Client: The target is a ubiquitin-like domain-containing protein from a marine sediment metagenome.

Target sequence: MAGQPMKVTVDSNMSIYGVFQPPIDIELQEPENTLRGLLKGLSDLCKSVDFISRGEIGSDIQKVLVNDEESYSLDNALHDGDKVTVVVEMAPLGGG

Starting antibody Fv, with heavy (HC) and light (LC) chains each numbered sequentially: VH: QVQLQQSGAELVKPGASVKLSCKASGYSSFRAGAYWVKQRPGQGLEWIGEIITLLNSINFNEKFKSKATLTVDKSSSTAYMQLSSLTSEDSAVYYCTRGGSLDYWGQGTLVTVSA VL: DIQMTQSPASLSVSVGETVTITCRASENINNALAWYQQKQGKSPQLLVYAASKLEDGVPSRFSGSGSGTQYSLKINSLQSEDFGSYYCQHQYNRPWTFGGGTKLEIK

Structure prediction before any mutation:
């Protein structure tokens, strides 16, 4: 079967008004039903956050959880109903 | 690198419809959005609308909601915009773009509506 | 709808000069603003996103600034290749709207 659409729920400690307001459902499809594919899609949607660059998790990301477990397995498949939490590095108060 | 190839110029009569295409090259797709922009000769830019398959959403500028229909064929990485009930006001160059900041632009398709 | 008022509408300047183009939004757009360059007969190209972030490959003589409702694009040491039209656009909510454009002519 050609890649079936699947949905993952993306949550985060931050939002970008009008662009990225988690939690949101993201449709993925093979071969991009991976953490890498998800992060690339998010980068394209909201360019101001470095979710992934040069094949690596982006510099703005503190950590990523897949179903509440920390994960750096960029190319392992995600499944329908998975929850992905992207924890963004927040700027220090008063520093900037 | 993302490149967007748009279909060729159209010369059409008033009242007709036209379907414009925009193909993304490489592994790239319109998952994070195909966005369409109108530019009449010597004029500025107008946002028509977007189709974002990653979010399963379609949004229009109200001005174009009854004029334009947006689709994406994921298997061919091709976005389409159909313009209906054409009038001289629809004569313009139509750009497709990709990405949430309109990062990449096609070369544009000239549509000329003439009796 | 949020309206974008761009000024000046046109400007004649010499190579080497510094140019500032301004864009005012009718309401706060929280830095959700992009700048595009369109050379004669070509597609627009992204210069600046998120008000102040320079797109990869854009020369460092370009810079964006501003916040709230007031934004600017600055071109230091203008080059002959900078001739063309410049547009701002907000991306705060739908619909997205463009400024009216600034035509930059090299004297």
């Amino acid at each position: 079967m050609a890649g079936q659409p699947m949905k993952v729920t993306v949550d985060s400690n931050m939002s970008i008004y009008g662009v990225f307001q988690p939690p949101i459902d993201i449709e993925l499809q093979e071969p991009e039903n991976t953490l890498r594919g998800l992060l690339k899609g998010l980068s394209d949607l909201c360019k101001s956050v470095d979710f992934i660059s040069r094949g690596e998790i982006g510099s703005d990301i503190q950590k990523v959880l897949v179903n509440d477990e920390e994960s750096y397995s960029l190319d392992n498949a995600l499944h329908d109903g998975d929850k992905v939490t992207v924890v963004v590095e927040m700027a220090p108060l008063g520093g900037g | 690198q993302v490149q967007l190839q748009q279909s060729g110029a159209e010369l059409v009569k008033p009242g007709a419809s036209v379907k414009l295409s925009c193909k993304a090259s490489g592994y790239s797709s319109f998952r994070a959005g195909a966005y369409w922009v109108k530019q009449r000769p010597g004029q500025g830019l107008e946002w028509i609308g977007e189709i974002i398959t990653l979010l399963n959403s379609i949004n229009f500028n109200e001005k174009f909601k009854s004029k334009a229909t947006l689709t994406v064929d994921k298997s061919s990485s091709t976005a389409y915009m159909q313009l209906s009930s054409l009038t001289s006001e629809d004569s313009a160059v139509y750009y497709c773009t990709r990405g949430g900041s309109l990062d990449y632009w096609g070369q544009g398709t000239l549509v000329t509506v003439s009796a | 709808d949020i309206q974008m008022t761009q000024s000046p509408a046109s400007l004649s300047v010499s190579v080497g000069e510094t140019v500032t183009i301004t864009c005012r939004a009718s309401e706060n757009i929280n830095n959700a603003l992009a700048w595009y360059q369109q050379k004669q007969g070509k597609s627009p190209q992204l210069l600046v996103y998120a008000a102040s972030k320079l797109e990869d490959g854009v020369p460092s003589r370009f810079s964006g600034s501003g916040s709230g409702t007031q934004y600017s694009l600055k071109i230091n040491s203008l080059q002959s290749e900078d001739f063309g039209s410049y547009y701002c656009q907000h991306q705060y909510n739908r619909p997205w709207t463009f400024g009216g454009g600034t035509k930059l002519e090299i004297k």

Consultant: All structures and binding effects here come from computation, not measurement.

Client: HC A32 has no steady contact with the target. True or false: HC A32Y would outperform the starting design.

Consultant: False, it is predicted to underperform by far. No reliable bound arrangement emerges, so there are no contacts to explain it. A tyrosine ring may simply not fit where alanine's methyl group sits. The start remains the working design.

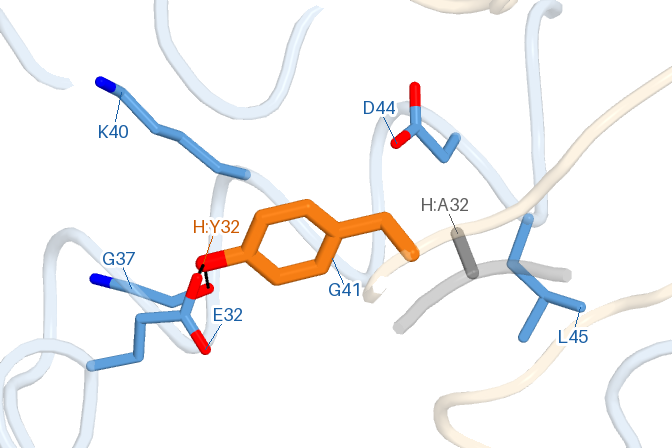
HC A32Y, with the old side chain gray, the new one orange, and target residues including G37, K40, G41 and D44 blue. These views use one predicted model apiece and draw its polar contacts as dashes; the description keeps to bonds found in a majority of the models.

Client: HC R31, in CDR-H1, forms a salt bridge with target E32. Does HC R31K raise, lower or preserve binding?

Consultant: It preserves predicted binding. Lysine loses the bridge and only grazes target K40, which suggests that this pairing adds little here. The working design keeps arginine.

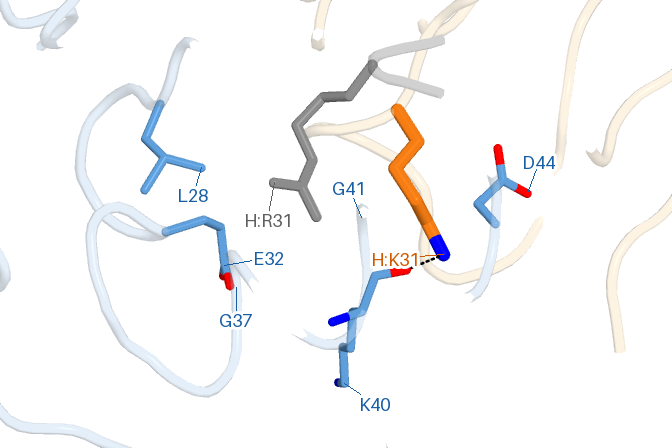
HC R31K with target residues including E32, K40 and D44.

Client: HC G99 brushes target D44, and framework residue LC Y49 rests against target K47. With HC G99S/LC Y49A, would the binder hold on more firmly?

Consultant: No, less firmly in the prediction, so neither change stays. Serine skims target D44 and K47, while alanine has no stable contact. The binder shifts: HC D103 loses its salt bridge to target K47, HC L54 leaves target L45, and HC R31 pairs with target D44 but nears the like-charged K40. Either the missing ring or the added side chain could be responsible.

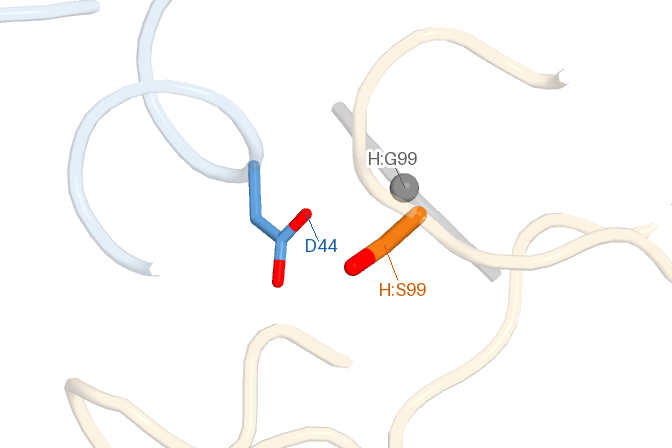
HC G99S with target D44.

Client: HC L55, in CDR-H2, packs against target L45. Say what HC L55K does to the interaction.

Consultant: It greatly loosens the modelled interaction, and the binder cannot be placed with confidence. Burying a charge against a hydrophobic helix residue is costly, which is the likely reason. Leucine stays.

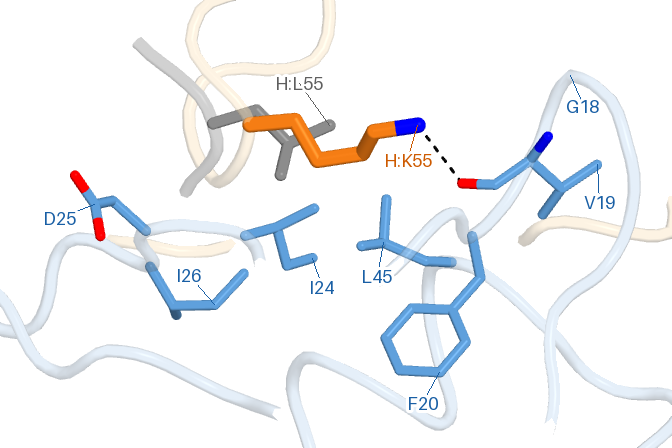
HC L55K with target residues including V19, I24, I26 and L45.

Client: Its neighbour HC L54 nestles against target I26, G41 and L45, and its backbone hydrogen-bonds to that of target E27. Would HC L54A compromise the hold?

Consultant: Yes, severely, according to the prediction, which gives no dependable complex. Alanine could still make the backbone bond, so the loss probably reflects missing hydrophobic bulk between the target's strand and helix. The change is dropped.

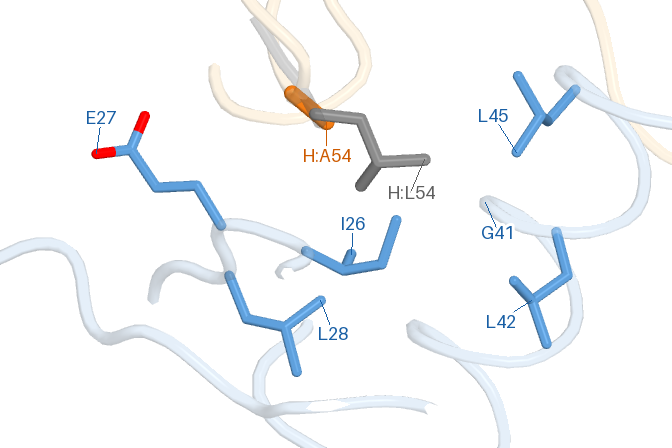
HC L54A with target residues including I26, E27, G41 and L45.

Client: LC R94, in CDR-L3, hydrogen-bonds to the backbone of target G18. How's binding affected by LC R94E?

Consultant: Very negatively, as computed, and again the binder's placement is uncertain. Glutamate cannot donate a hydrogen bond to a backbone carbonyl as arginine can, and it reverses the charge. Either may matter, and arginine stays.

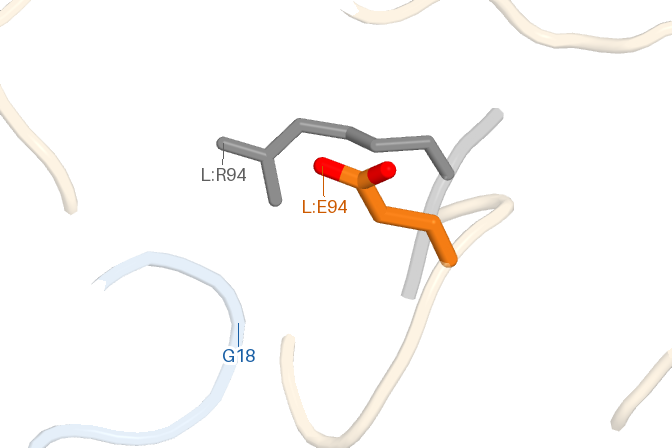
LC R94E with target G18.

Client: HC S101 in CDR-H3 just reaches target K47, and LC Q91 in CDR-L3 just reaches target V19. True or false: HC S101Q/LC Q91Y would outperform the working design.

Consultant: True, it is predicted to bind better, and it becomes the working design. Glutamine lies along target K47 and hydrogen-bonds to its backbone, while tyrosine packs against target V19. HC R31 also gains packing with target K40 and a salt bridge to D44, and LC N30 settles against target Y17. Both larger side chains seem to close gaps, though their contributions can't be separated.

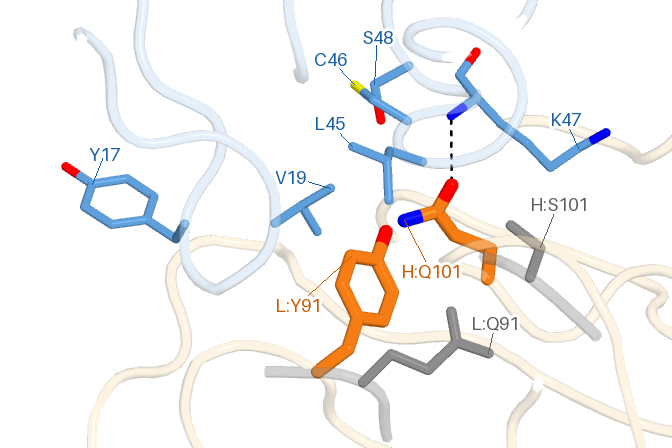
HC S101Q/LC Q91Y with target residues including Y17, V19 and K47.

Client: LC N30 now rests on target Y17, and LC W96 grazes target G18. Indicate whether LC N30G/W96M raises, lowers or preserves binding.

Consultant: It lowers predicted binding sharply and is set aside. Neither new residue keeps a steady contact with the target. Glycine has no side chain to offer target Y17, and the tryptophan may have braced the surrounding binder loops, but neither change is tested alone.

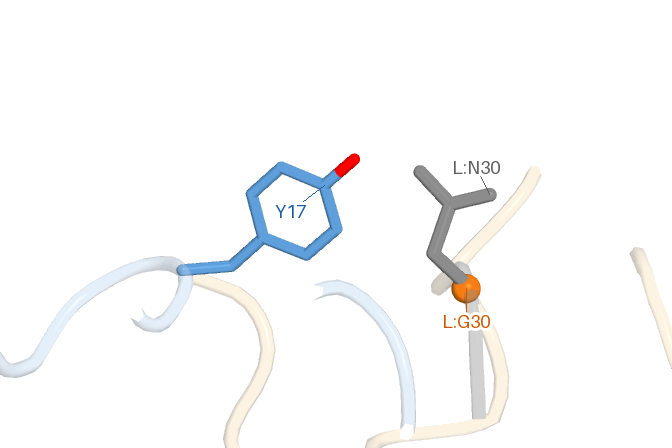
LC N30G with target Y17.

Client: HC I52 lightly contacts target L45, and LC Y91 covers target V19. Would HC I52H/LC Y91V give a firmer hold?

Consultant: No, a far weaker one is expected, with no trustworthy structure to inspect. Histidine may be too polar beside target L45, or valine too short to replace the ring on target V19. The working design is unchanged.

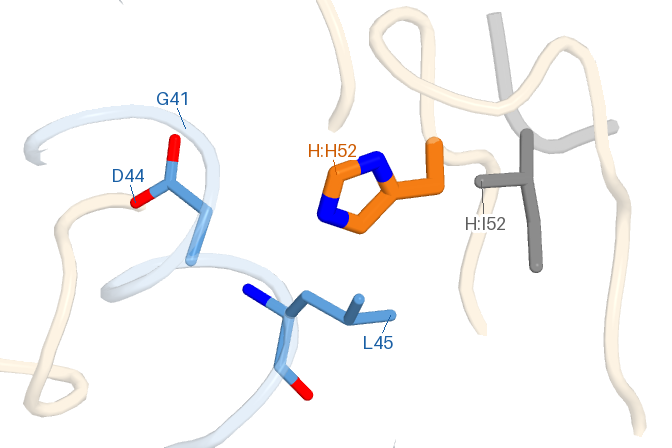
HC I52H with target G41, D44 and L45.

Client: HC L54 still sits against target I26, G41 and L45, with its backbone bond to E27. What does HC L54F do to the interaction?

Consultant: It tightens the predicted interaction and joins the working design. Phenylalanine keeps the backbone bond and the packing with target I26 and G41, and reaches target L28, L38 and L42 in place of L45. Elsewhere, LC Y49 gains target S48, while HC R31 loses packing with target K40 and G41. Alanine, leucine and phenylalanine rank in order of size, suggesting a hydrophobic pocket that leucine only partly fills.

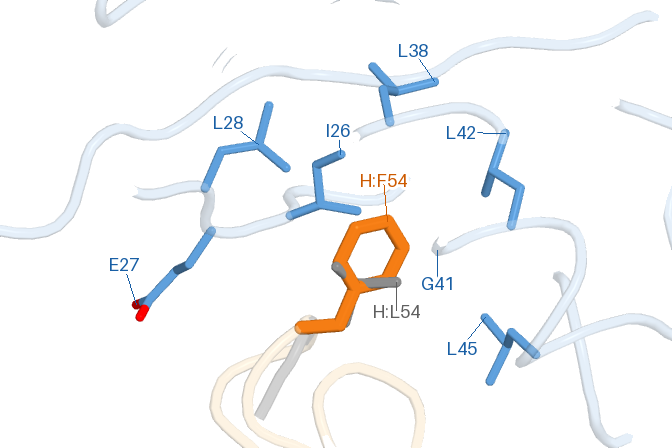
HC L54F with target residues including I26, L28, L38, G41 and L42.

Client: HC F54 occupies that pocket, and HC D103 both packs and forms a salt bridge with target K47. Would HC F54L/D103E likely compromise the hold?

Consultant: Yes, the modelled hold weakens, so neither is kept. Leucine returns to its earlier contacts, glutamate touches target K47 without the bridge, and LC Y91 slips off target V19. Undoing the phenylalanine gain could explain the drop by itself, so this says little about the bridge.

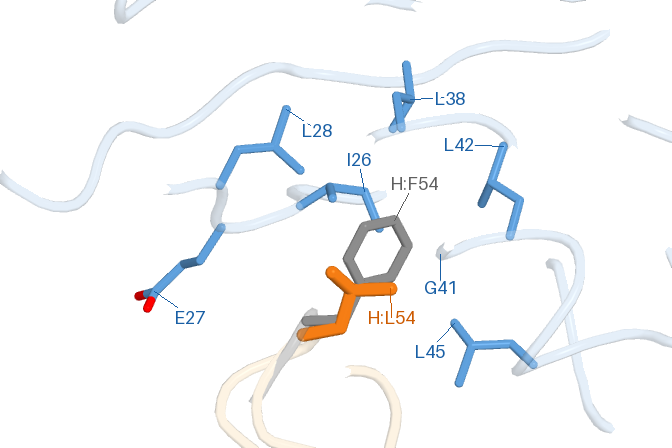
HC F54L with target residues including I26, L28, G41 and L45.

Client: HC N56 packs and hydrogen-bonds with target E27, while LC Y49 lies against target K47 and S48. How's binding affected by HC N56L/LC Y49T?

Consultant: Negatively, by the prediction, and the working design stands. Leucine contacts target K7 and E27 but cannot make the hydrogen bond. Threonine only skims target S48, and HC F54 loses target L28. Both designs that remove the LC Y49 ring fare worse, which hints at its value, although each carries another change.

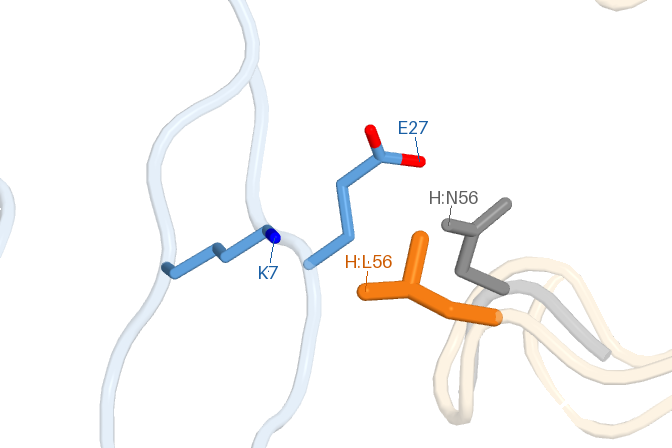
HC N56L with target K7 and E27.

Client: HC Q101 lies along target K47 and bonds to its backbone, and LC N30 contacts target Y17. True or false: HC Q101D/LC N30S would outperform the working design.

Consultant: False, it is expected to fall far short and is discarded. Aspartate still touches target K47 but loses the backbone bond and forms no salt bridge. Serine makes no lasting contact. Packing also disappears between LC L46 and target K47, and between LC Y91 and target V19. Both replacements may be too short, and aspartate also lacks glutamine's hydrogen-bond donor.

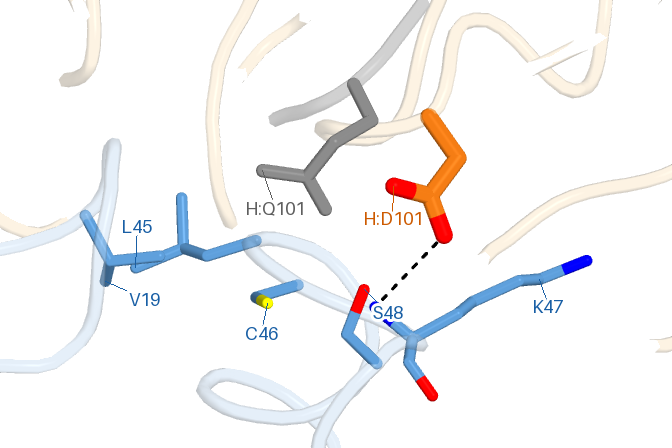
HC Q101D with target residues including L45, C46 and K47.

Client: LC N30 and LC Y92 both pack against target Y17, and LC Y92 shares a backbone hydrogen bond with target G18. Does LC N30F/Y92G raise, lower or preserve binding?

Consultant: It raises computed binding, and both changes carry forward. Phenylalanine packs against target Y17, while glycine only brushes target Y17 and G18. LC N93 gains hydrogen bonds to target Y17, and HC R31 regains target K40, though LC Y49 loses target S48. Plausibly the new ring takes over from the old one while glycine lets CDR-L3 adjust, but the credit belongs to the pair.

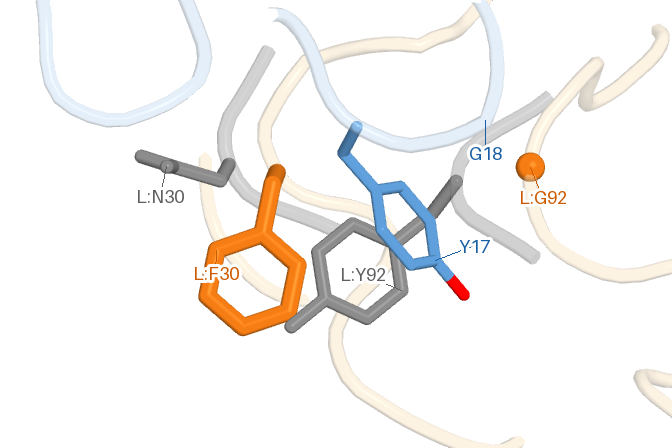
LC N30F/Y92G with target Y17 and G18.

Client: On the other chain, HC F30 has no consistent target contact. With HC F30Y, would the binder hold on more firmly?

Consultant: Yes, more firmly as modelled, making this the working design. Tyrosine only just reaches target E30 and E32, and HC R98 loses its salt bridge to target D44, so the contacts don't readily explain the gain. A hydroxyl may suit this acidic loop better than a bare ring.

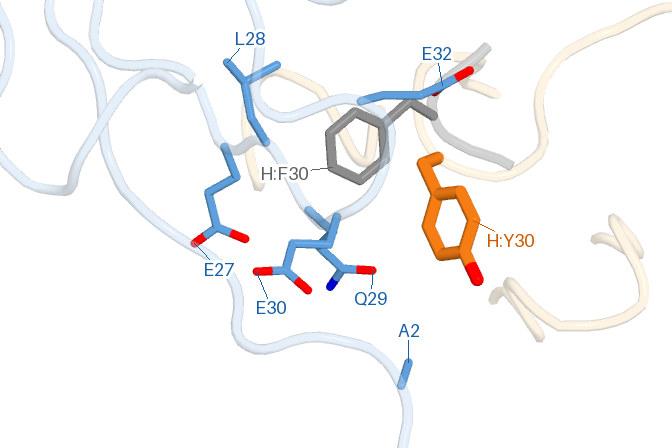
HC F30Y with target residues including Q29, E30 and E32.

Client: HC Y27 packs and hydrogen-bonds with target D44, and HC D103 retains its salt bridge to target K47. Say what HC Y27E/D103S does to the interaction.

Consultant: Nothing notable; the predicted interaction holds, and the changes are not adopted. Glutamate forms a salt bridge with target K40, while serine scarcely contacts target K47. The new bridge may offset the losses, or these contacts may each count for little.

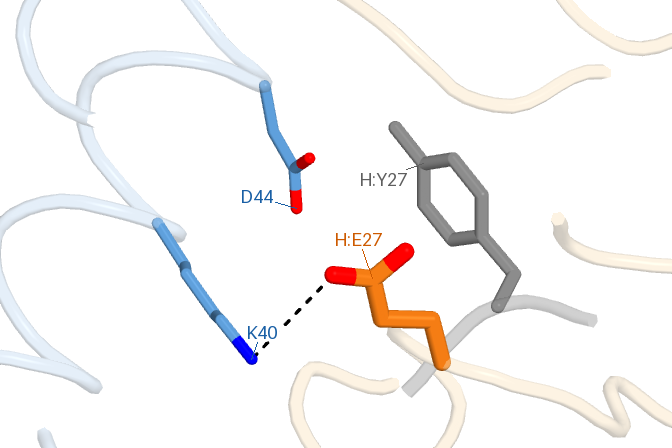
HC Y27E with target K40 and D44.

Client: Which design comes out best overall?

Consultant: The one carrying HC F30Y/L54F/S101Q and LC N30F/Q91Y/Y92G. It is predicted to bind far better than the start, and its interface is modelled with confidence.

Its sequence: VH: QVQLQQSGAELVKPGASVKLSCKASGYSSYRAGAYWVKQRPGQGLEWIGEIITFLNSINFNEKFKSKATLTVDKSSSTAYMQLSSLTSEDSAVYYCTRGGQLDYWGQGTLVTVSA VL: DIQMTQSPASLSVSVGETVTITCRASENIFNALAWYQQKQGKSPQLLVYAASKLEDGVPSRFSGSGSGTQYSLKINSLQSEDFGSYYCQHYGNRPWTFGGGTKLEIK

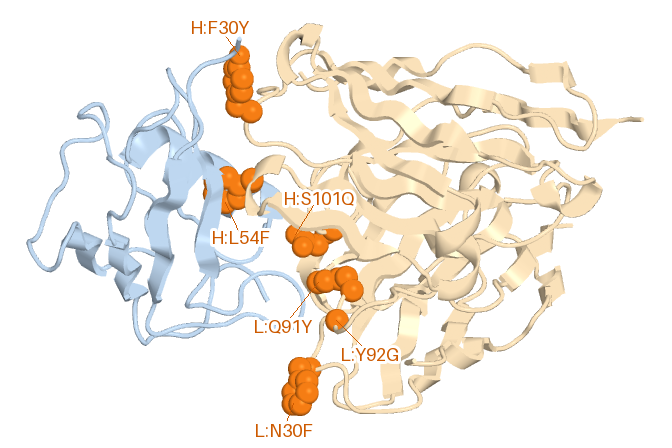
The whole final complex, with the target pale blue, the binder pale orange, and side chains that differ from the start as orange spheres.

Client: What does this target want from a binder?

Consultant: The predictions most clearly favor a large hydrophobic side chain at HC 54, where phenylalanine ends up among target I26, L28, G41, L42 and L45, with leucine beside it at HC 55. They also favor arginine at LC 94 for the backbone of target G18 and, for less obvious reasons, tyrosine at HC 30.

Paired changes point to aromatic rings at LC 30 and LC 91 for target Y17 and V19, with glycine at LC 92. Around target K47, they favor glutamine at HC 101 and retaining LC Y49.

The predictions argue against a bulky ring at HC 32, a small residue at HC 54, lysine at HC 55 and glutamate at LC 94. Individual salt bridges appear more negotiable than hydrophobic fit and hydrogen bonds to the target's backbone.